Scientist: The target is an MmcQ/YjbR family DNA-binding protein from Rhodobacterales: MPSPEPVLSSWPELRALALSLDLPGVIETTAWDHPVLKAHGKMWTWWSPKIDAAVFKADRDEVEMLHAADPATFLLHPHYAGHGLLLVAQGRIDPGWARARLISTWRSMAPKRLLKAWEAGQG

The starting minibinder is: MSRAERVRRLLAHYRRQGRPPFSQVLELIRDPRARRELVRRVARLLRRGSPEEAFRELERAARAQ

A model of the two together, with the target as the first chain:
């Protein structure tokens, strides 16, 4: 049964969760004067102070579906439209979901050799 | 714990809180092609105003994984 962990409400909380996954190829840096996490040299997750939301990668159709299902949690914003970016409102970020999403997107961006080596070491 | 049992426990947790866990159940779909096809079907049902049917479709797919 999933344990009720507190929802994430800030970049420091999202950052800490993401780094706790201990995934190779993850670095913290700055893009557009904002802190971001990159995986495998690509944008992975960050925070939008403009809308107080976490930003994750997602397929465009998934973004639209999730917004339709829960518009208070999964936001749309013209600045992020069409870029395959899922916006999750502060205070509504489920940590279990966030871990799964971060791992899933990290895997999708990983070079194939790195992914195979990492999965072999996971047992 | 089986996938079906994991889905049942997740649903019980969120149903008590009155929130259908679309995103959480979606993350249980591991195959990217199946996930994309499912998302399109679920989105269609949501657009038709059938959110209960949309979630049941998502739930069925997660249990079949």
């Amino acid at each position: 049964m999933p344990s009720p962990e507190p929802v994430l409400s800030s970049w420091p909380e999202l950052r800490a969760l993401a780094l706790s996954l201990d995934l190779p190829g993850v670095i913290e840096t700055t893009a557009w004067d904002h802190p971001v996490l990159k995986a495998h040299g690509k944008m992975w997750t960050w925070w939008s102070p403009k809308i107080d939301a976490a930003v994750f990668k997602a397929d465009r159709d998934e973004v639209e579906m999730l917004h339709a299902a829960d518009p208070a949690t999964f936001l749309l914003h013209p600045h992020y439209a069409g870029h395959g970016l899922l916006l999750v409102a502060q205070g509504r970020i489920d940590p279990g979901w966030a871990r799964a999403r971060l791992i899933s997107t990290w895997r999708s961006m990983a070079p194939k050799r790195l992914l195979k080596a990492w999965e072999a070491g996971q047992g | 714990m089986s996938r079906a049992e994991r889905v049942r426990r997740l649903l019980a947790h969120y149903r008590r809180q009155g929130r259908p866990p679309f995103s959480q159940v979606l993350e249980l779909i591991r195959d990217p092609r199946a996930r994309r096809e499912l998302v399109r079907r679920v989105a269609r049902l949501l657009r038709r105003g059938s959110p209960e049917e949309a979630f049941r479709e998502l739930e069925r797919a997660a249990r079949a994984q």

All structures and binding effects here come from computation, not experiment.

What does L10→V/E27→K/R35→W do to the binder?

Colleague: Predicted affinity falls sharply, and no reliable pose emerges. Originally, binder E27 forms a salt bridge with target R101, and binder R35 with target E62. Lysine reverses the first charge and tryptophan removes the second, probably undoing both pairings. L10 only grazes target P2.

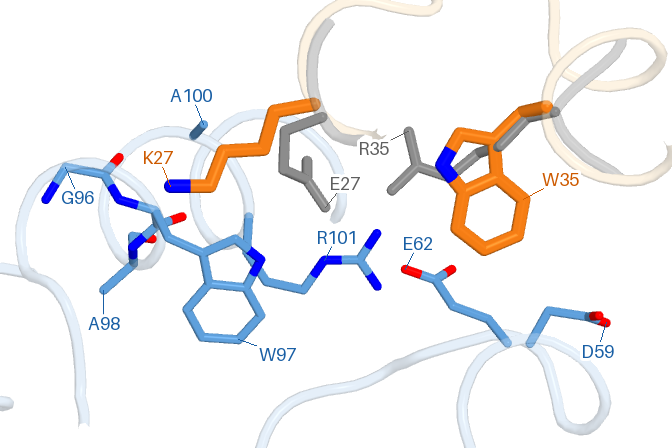
E27→K and R35→W overlaid on the earlier pose near target E62, W97 and R101, with old side chains gray, new ones orange and target residues blue. Throughout, dashed lines are the polar contacts of just the one model drawn; only those that persist from model to model count as bonds in the text.

Scientist: What about Y14→R/R16→V/V39→Y?

Colleague: The predicted effect is strongly negative, and the binder sits differently. Position 14 loses its hydrogen bond to target D94, while 16 stays uninvolved. V39 rests against target D61, E62 and M65, but tyrosine keeps only M65, perhaps because its ring is too bulky there.

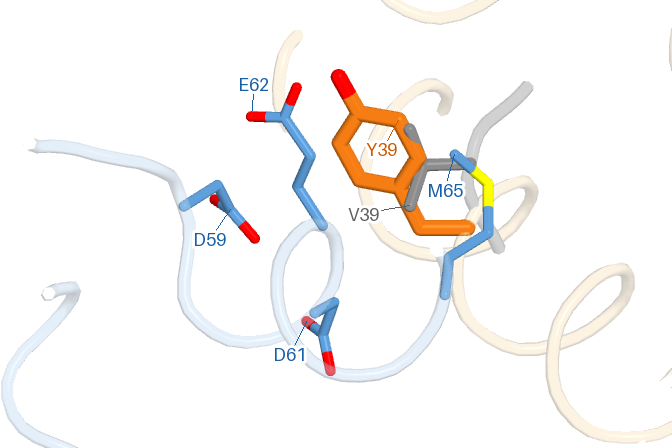
V39→Y beside target D61, E62 and M65.

Scientist: And S23→I/V39→D/A43→V?

Colleague: That is predicted to be very harmful, leaving the placement uncertain. S23 nestles against target L66, F74 and W97, where isoleucine may not fit. Aspartate at 39 would face the like charges of target D61 and E62, and valine adds bulk beside target M65.

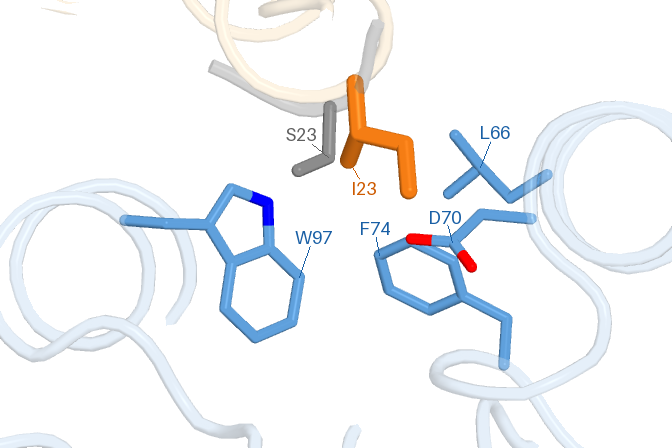
S23→I overlaid on the earlier pose near target L66, F74 and W97.

Scientist: How does H13→Y/F22→Y/V42→A fare?

Colleague: Predicted affinity falls. Position 13 shifts from target P2 to P4, while 22 still touches target A69 and 42 still touches target M65. These modest changes don't explain the loss.

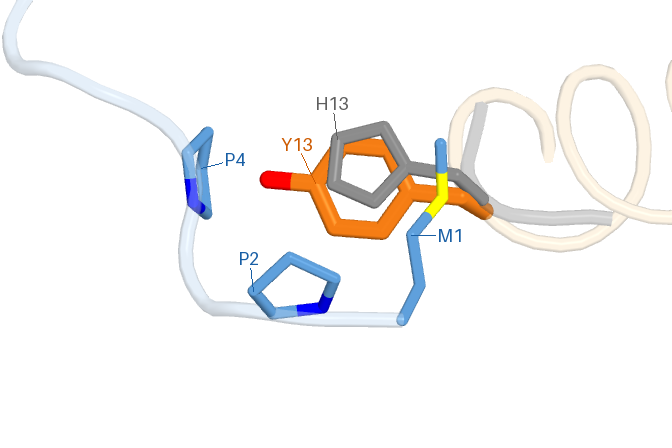
H13→Y with target M1, P2 and P4.

Scientist: Suppose the mutations are F22→I/R35→K/V42→Q.

Colleague: Predicted affinity drops steeply, with no dependable pose. The ring against target A69 is gone, and a polar amide replaces valine beside the greasy target M65. Lysine keeps the charge at 35 but may not reach target E62 as arginine does. Any of these could contribute.

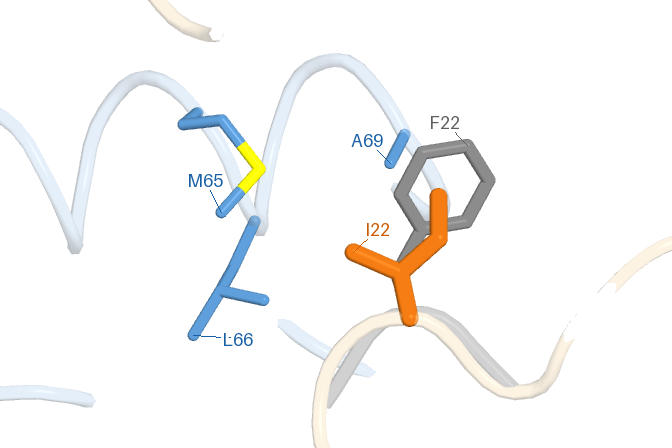
F22→I near target M65, L66 and A69.

Scientist: What happens with Y14→H/E27→P/R35→K?

Colleague: The predicted effect is severely negative, and the complex is poorly defined. Proline cannot pair with target R101 and probably distorts the binder's second helix. The other mutations may disturb the links to target D94 and E62.

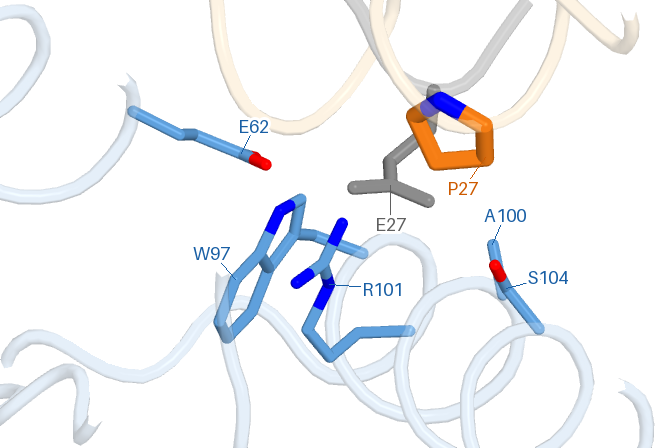
E27→P overlaid on the earlier pose near target W97, A100 and R101.

Scientist: How about R9→W/Y14→E/S23→M?

Colleague: It is predicted to be highly harmful, without a trustworthy pose. Glutamate puts a negative charge where Y14 hydrogen-bonds to the acidic target D94. Methionine may crowd target F74 and W97, and tryptophan alters the side chain resting on target M1.

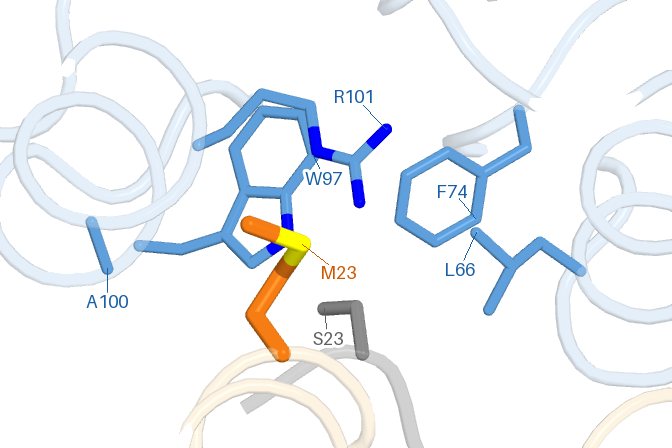
S23→M overlaid on the earlier pose near target L66, F74 and W97.

Scientist: And L10→V/Q24→K/E27→W?

Colleague: Predicted affinity falls a long way, and the binder finds no clear placement. L10 and Q24 originally just brush the target, so the likelier cause is losing E27, which lies against target W97 and A100 while pairing with R101. Tryptophan offers surface but no charge.

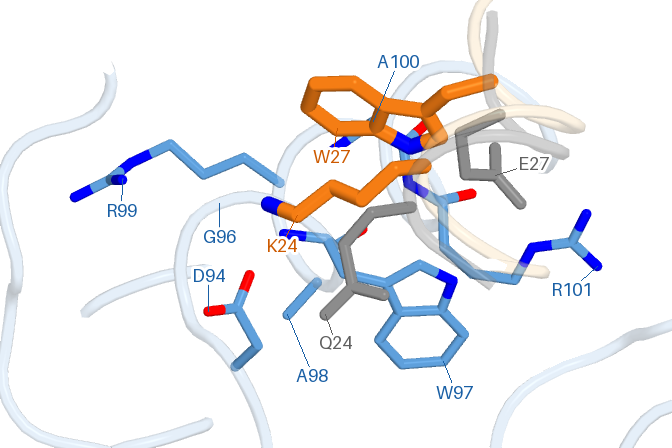
E27→W and Q24→K overlaid on the earlier pose near target D94, W97 and R101.

Scientist: What comes of Y14→H/V39→I/A43→E?

Colleague: A large negative effect is predicted, with the pose in doubt. Glutamate at 43 would sit near target D61 and E64, inviting repulsion. Isoleucine enlarges the side chain against target M65, and histidine may miss target D94.

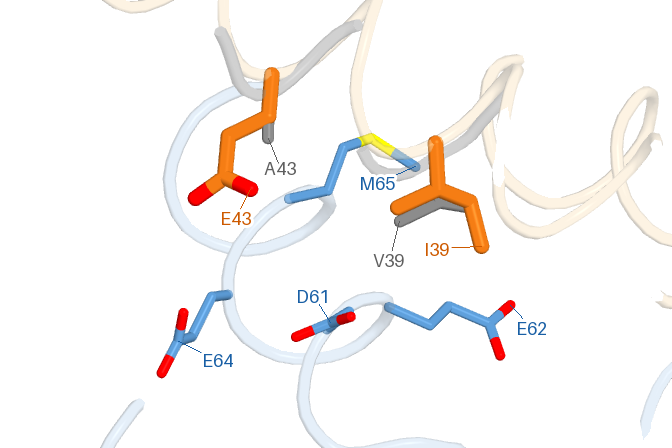
V39→I and A43→E near target D61, E62, E64 and M65.

Scientist: Take R9→V/R16→W/A43→K.

Colleague: Predicted affinity plunges, and no convincing pose remains. R9 originally touches target M1, A43 touches target M65, and R16 has no lasting contact. Lysine would seem suited to nearby target E64, so the contacts offer no clear explanation.

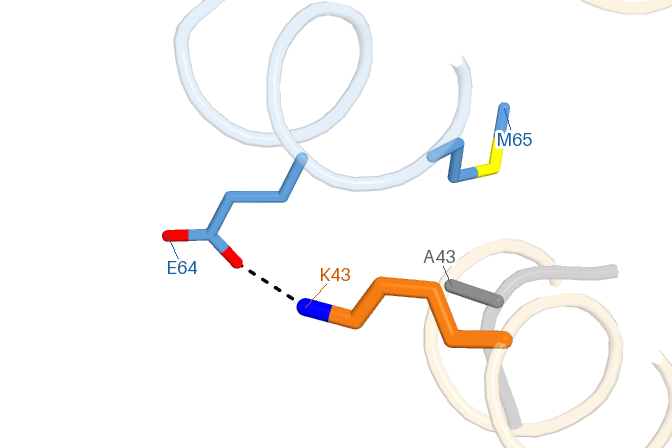
A43→K near target E64 and M65.

Scientist: What does S23→Y/L26→Y/L46→V do?

Colleague: It is predicted to be very harmful, and the docking becomes unreliable. Large rings replace the serine against target F74 and W97 and the leucine against target E62, possibly overfilling the interface. Valine shortens the side chain covering target M65, A68 and A69.

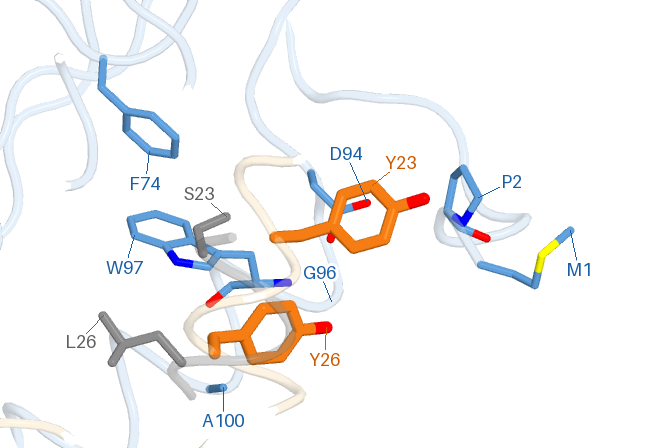
S23→Y and L26→Y with target F74, W97 and A100.

Scientist: And Y14→T/F22→G/Q24→N?

Colleague: The predicted effect is strongly negative, with no settled pose. Glycine removes the ring against target A69 and may loosen the helix. Threonine is probably too short to reach target D94, while Q24 has little contact to lose. The starting design remains the running best.

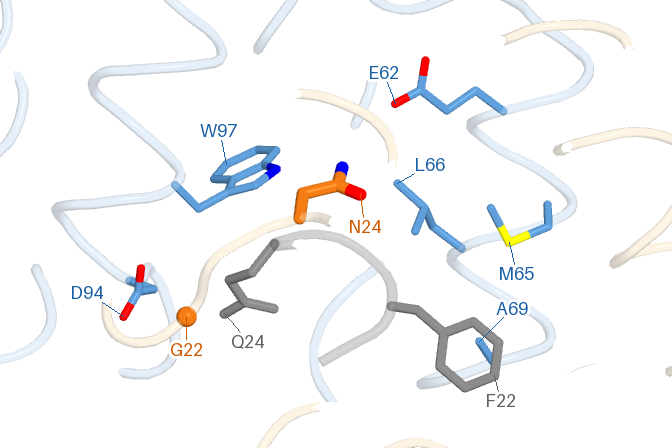
F22→G and Q24→N overlaid on the earlier pose near target A69, D94 and W97.

Scientist: How does Q17→E/S23→A/A43→R fare?

Colleague: Predicted affinity rises, making this candidate the running best. Where A43 touches only target M65, arginine keeps that contact and adds salt bridges to target D61 and E64. A23 gives up target L66 but stays against F74 and W97, whose rings plausibly suit a small nonpolar neighbor. Position 17 stays clear. The bridges are an appealing explanation, though no mutation is tested alone.

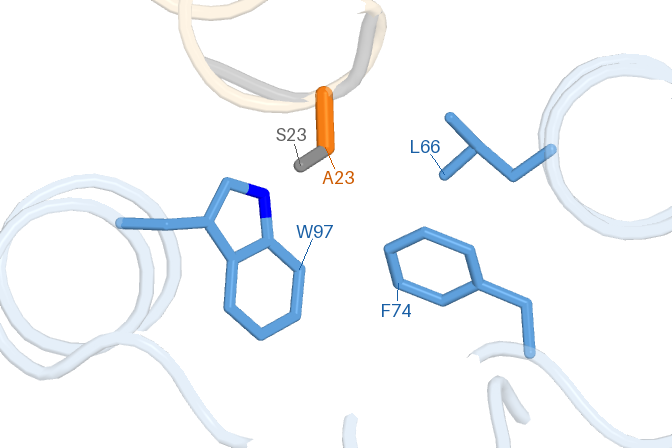
S23→A beside target L66, F74 and W97.

Scientist: Building on that, what about L10→I/H13→R/S50→R?

Colleague: It is predicted to be helpful and becomes the running best. Yet positions 10 and 13 both lose target P2, and 13 also loses a hydrogen bond to the backbone of target S3. R50 makes no lasting contact, and binder R30 now approaches the like-charged target R107. The contacts don't account for the gain.

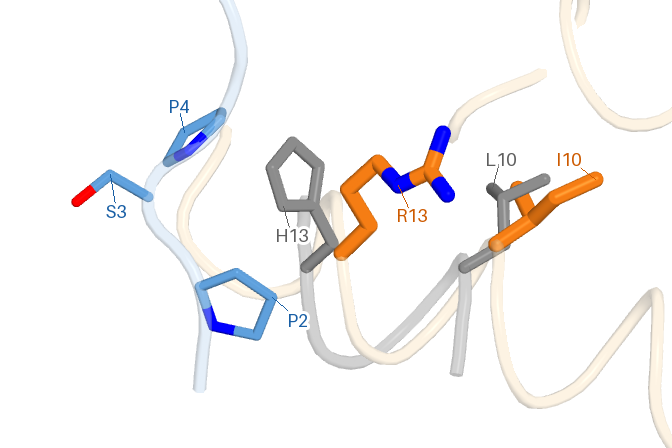
H13→R and L10→I near target P2, S3 and P4.

Scientist: What happens with L26→E/R30→H/R43→I?

Colleague: Predicted affinity falls heavily, leaving no credible pose. Isoleucine cannot keep R43's salt bridge to target E64, and glutamate at 26 would confront target E62. Any relief from removing R30's charge near target R107 appears to be outweighed.

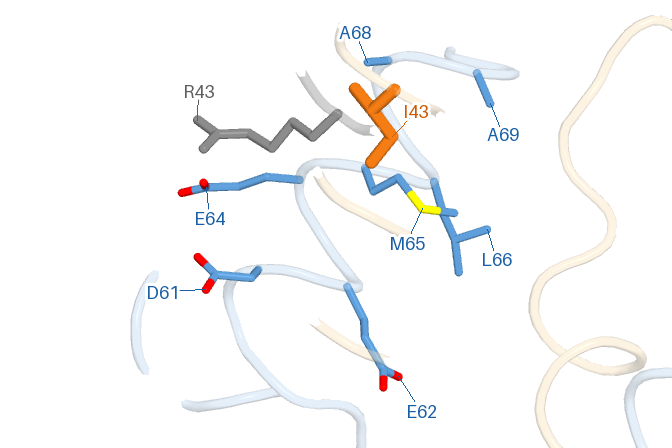
R43→I overlaid on the earlier pose near target D61, E64 and M65.

Scientist: And L38→A/V42→A/L46→A?

Colleague: The predicted effect is negative. A42 still touches target M65, A46 still touches target A68 and A69, and 38 stays off the target. Elsewhere, binder R13 replaces Y14 as the partner of target D94, E27 gains a hydrogen bond to target W97, L26 reaches target M65, and R19 leaves target D70. Alanine at 46 may simply cover too little surface.

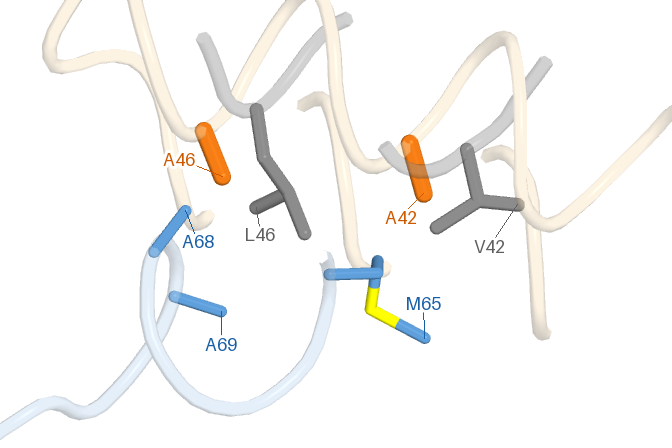
L46→A and V42→A beside target M65, A68 and A69.

Scientist: How about R35→S/R40→E/L46→R?

Colleague: That is predicted to be severely harmful, and the placement is unresolved. Serine gives up the salt bridge to target E62, glutamate brings a like charge near target D61, and arginine puts a charge against the nonpolar target A68 and A69.

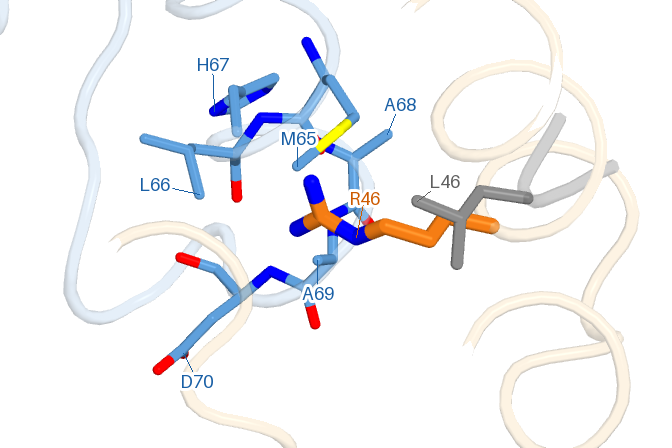
L46→R overlaid on the earlier pose near target M65, A68 and A69.

Scientist: What does L38→A/V42→A/E59→L do?

Colleague: Predicted affinity rises, and this candidate becomes the running best. A42 stays against target M65, while neither 38 nor 59 makes steady contact. Again, binder R13 takes over target D94 from Y14, E27 hydrogen-bonds to target W97, and R19 leaves target D70. R43 also settles against target D61.

Most of those shifts accompany L38→A/V42→A/L46→A too, so they cannot explain the gain alone. The difference is keeping L46 and adding L59, and their contributions can't be separated.

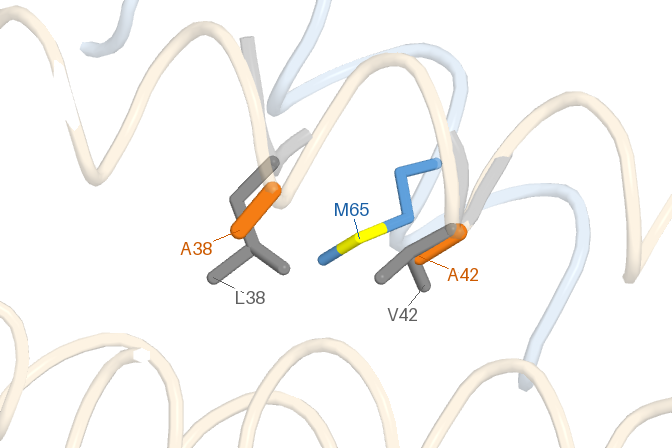
V42→A and L38→A with target M65.

Scientist: Which design is best overall?

Colleague: That one, with predicted affinity far above the start and a confidently modelled interface. It carries L10→I/H13→R/Q17→E/S23→A/L38→A/V42→A/A43→R/S50→R/E59→L, giving: MSRAERVRRILARYRREGRPPFAQVLELIRDPRARREAVRRARRLLRRGRPEEAFRELLRAARAQ

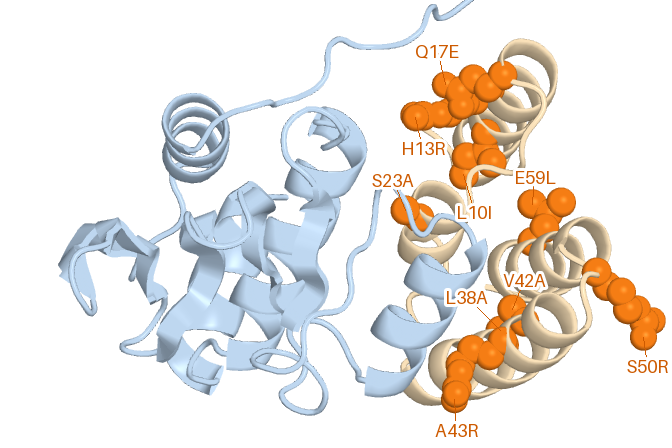
The final complex, with the target pale blue, the binder pale orange and side chains that differ from the start as orange spheres.

Scientist: What does this target want from a binder?

Colleague: The predictions favor nonpolar packing bordered by complementary charges. Binder arginines meet the target's acids: R35 pairs with E62, R40 with D61, R43 with D61 and E64, and R13 with D94. Binder E27 supplies the opposite charge for target R101 and hydrogen-bonds to target W97.

Binder V39, A42, L46 and L58 surround target M65, with L46 extending over target A68 and A69. Binder F22 also covers target A69, and L26 lies against target E62 and L66. Position 23 appears to need something small, like alanine, against target F74 and W97.

The predictions argue against bulk at 23 or 39, acids at 26, 39, 40 or 43, losing the charges of E27 or R35, and replacing F22 or L46. Even lysine in place of R35 appears only in candidates with lower predicted affinity. Since every candidate combines mutations, these preferences for individual positions remain inferences.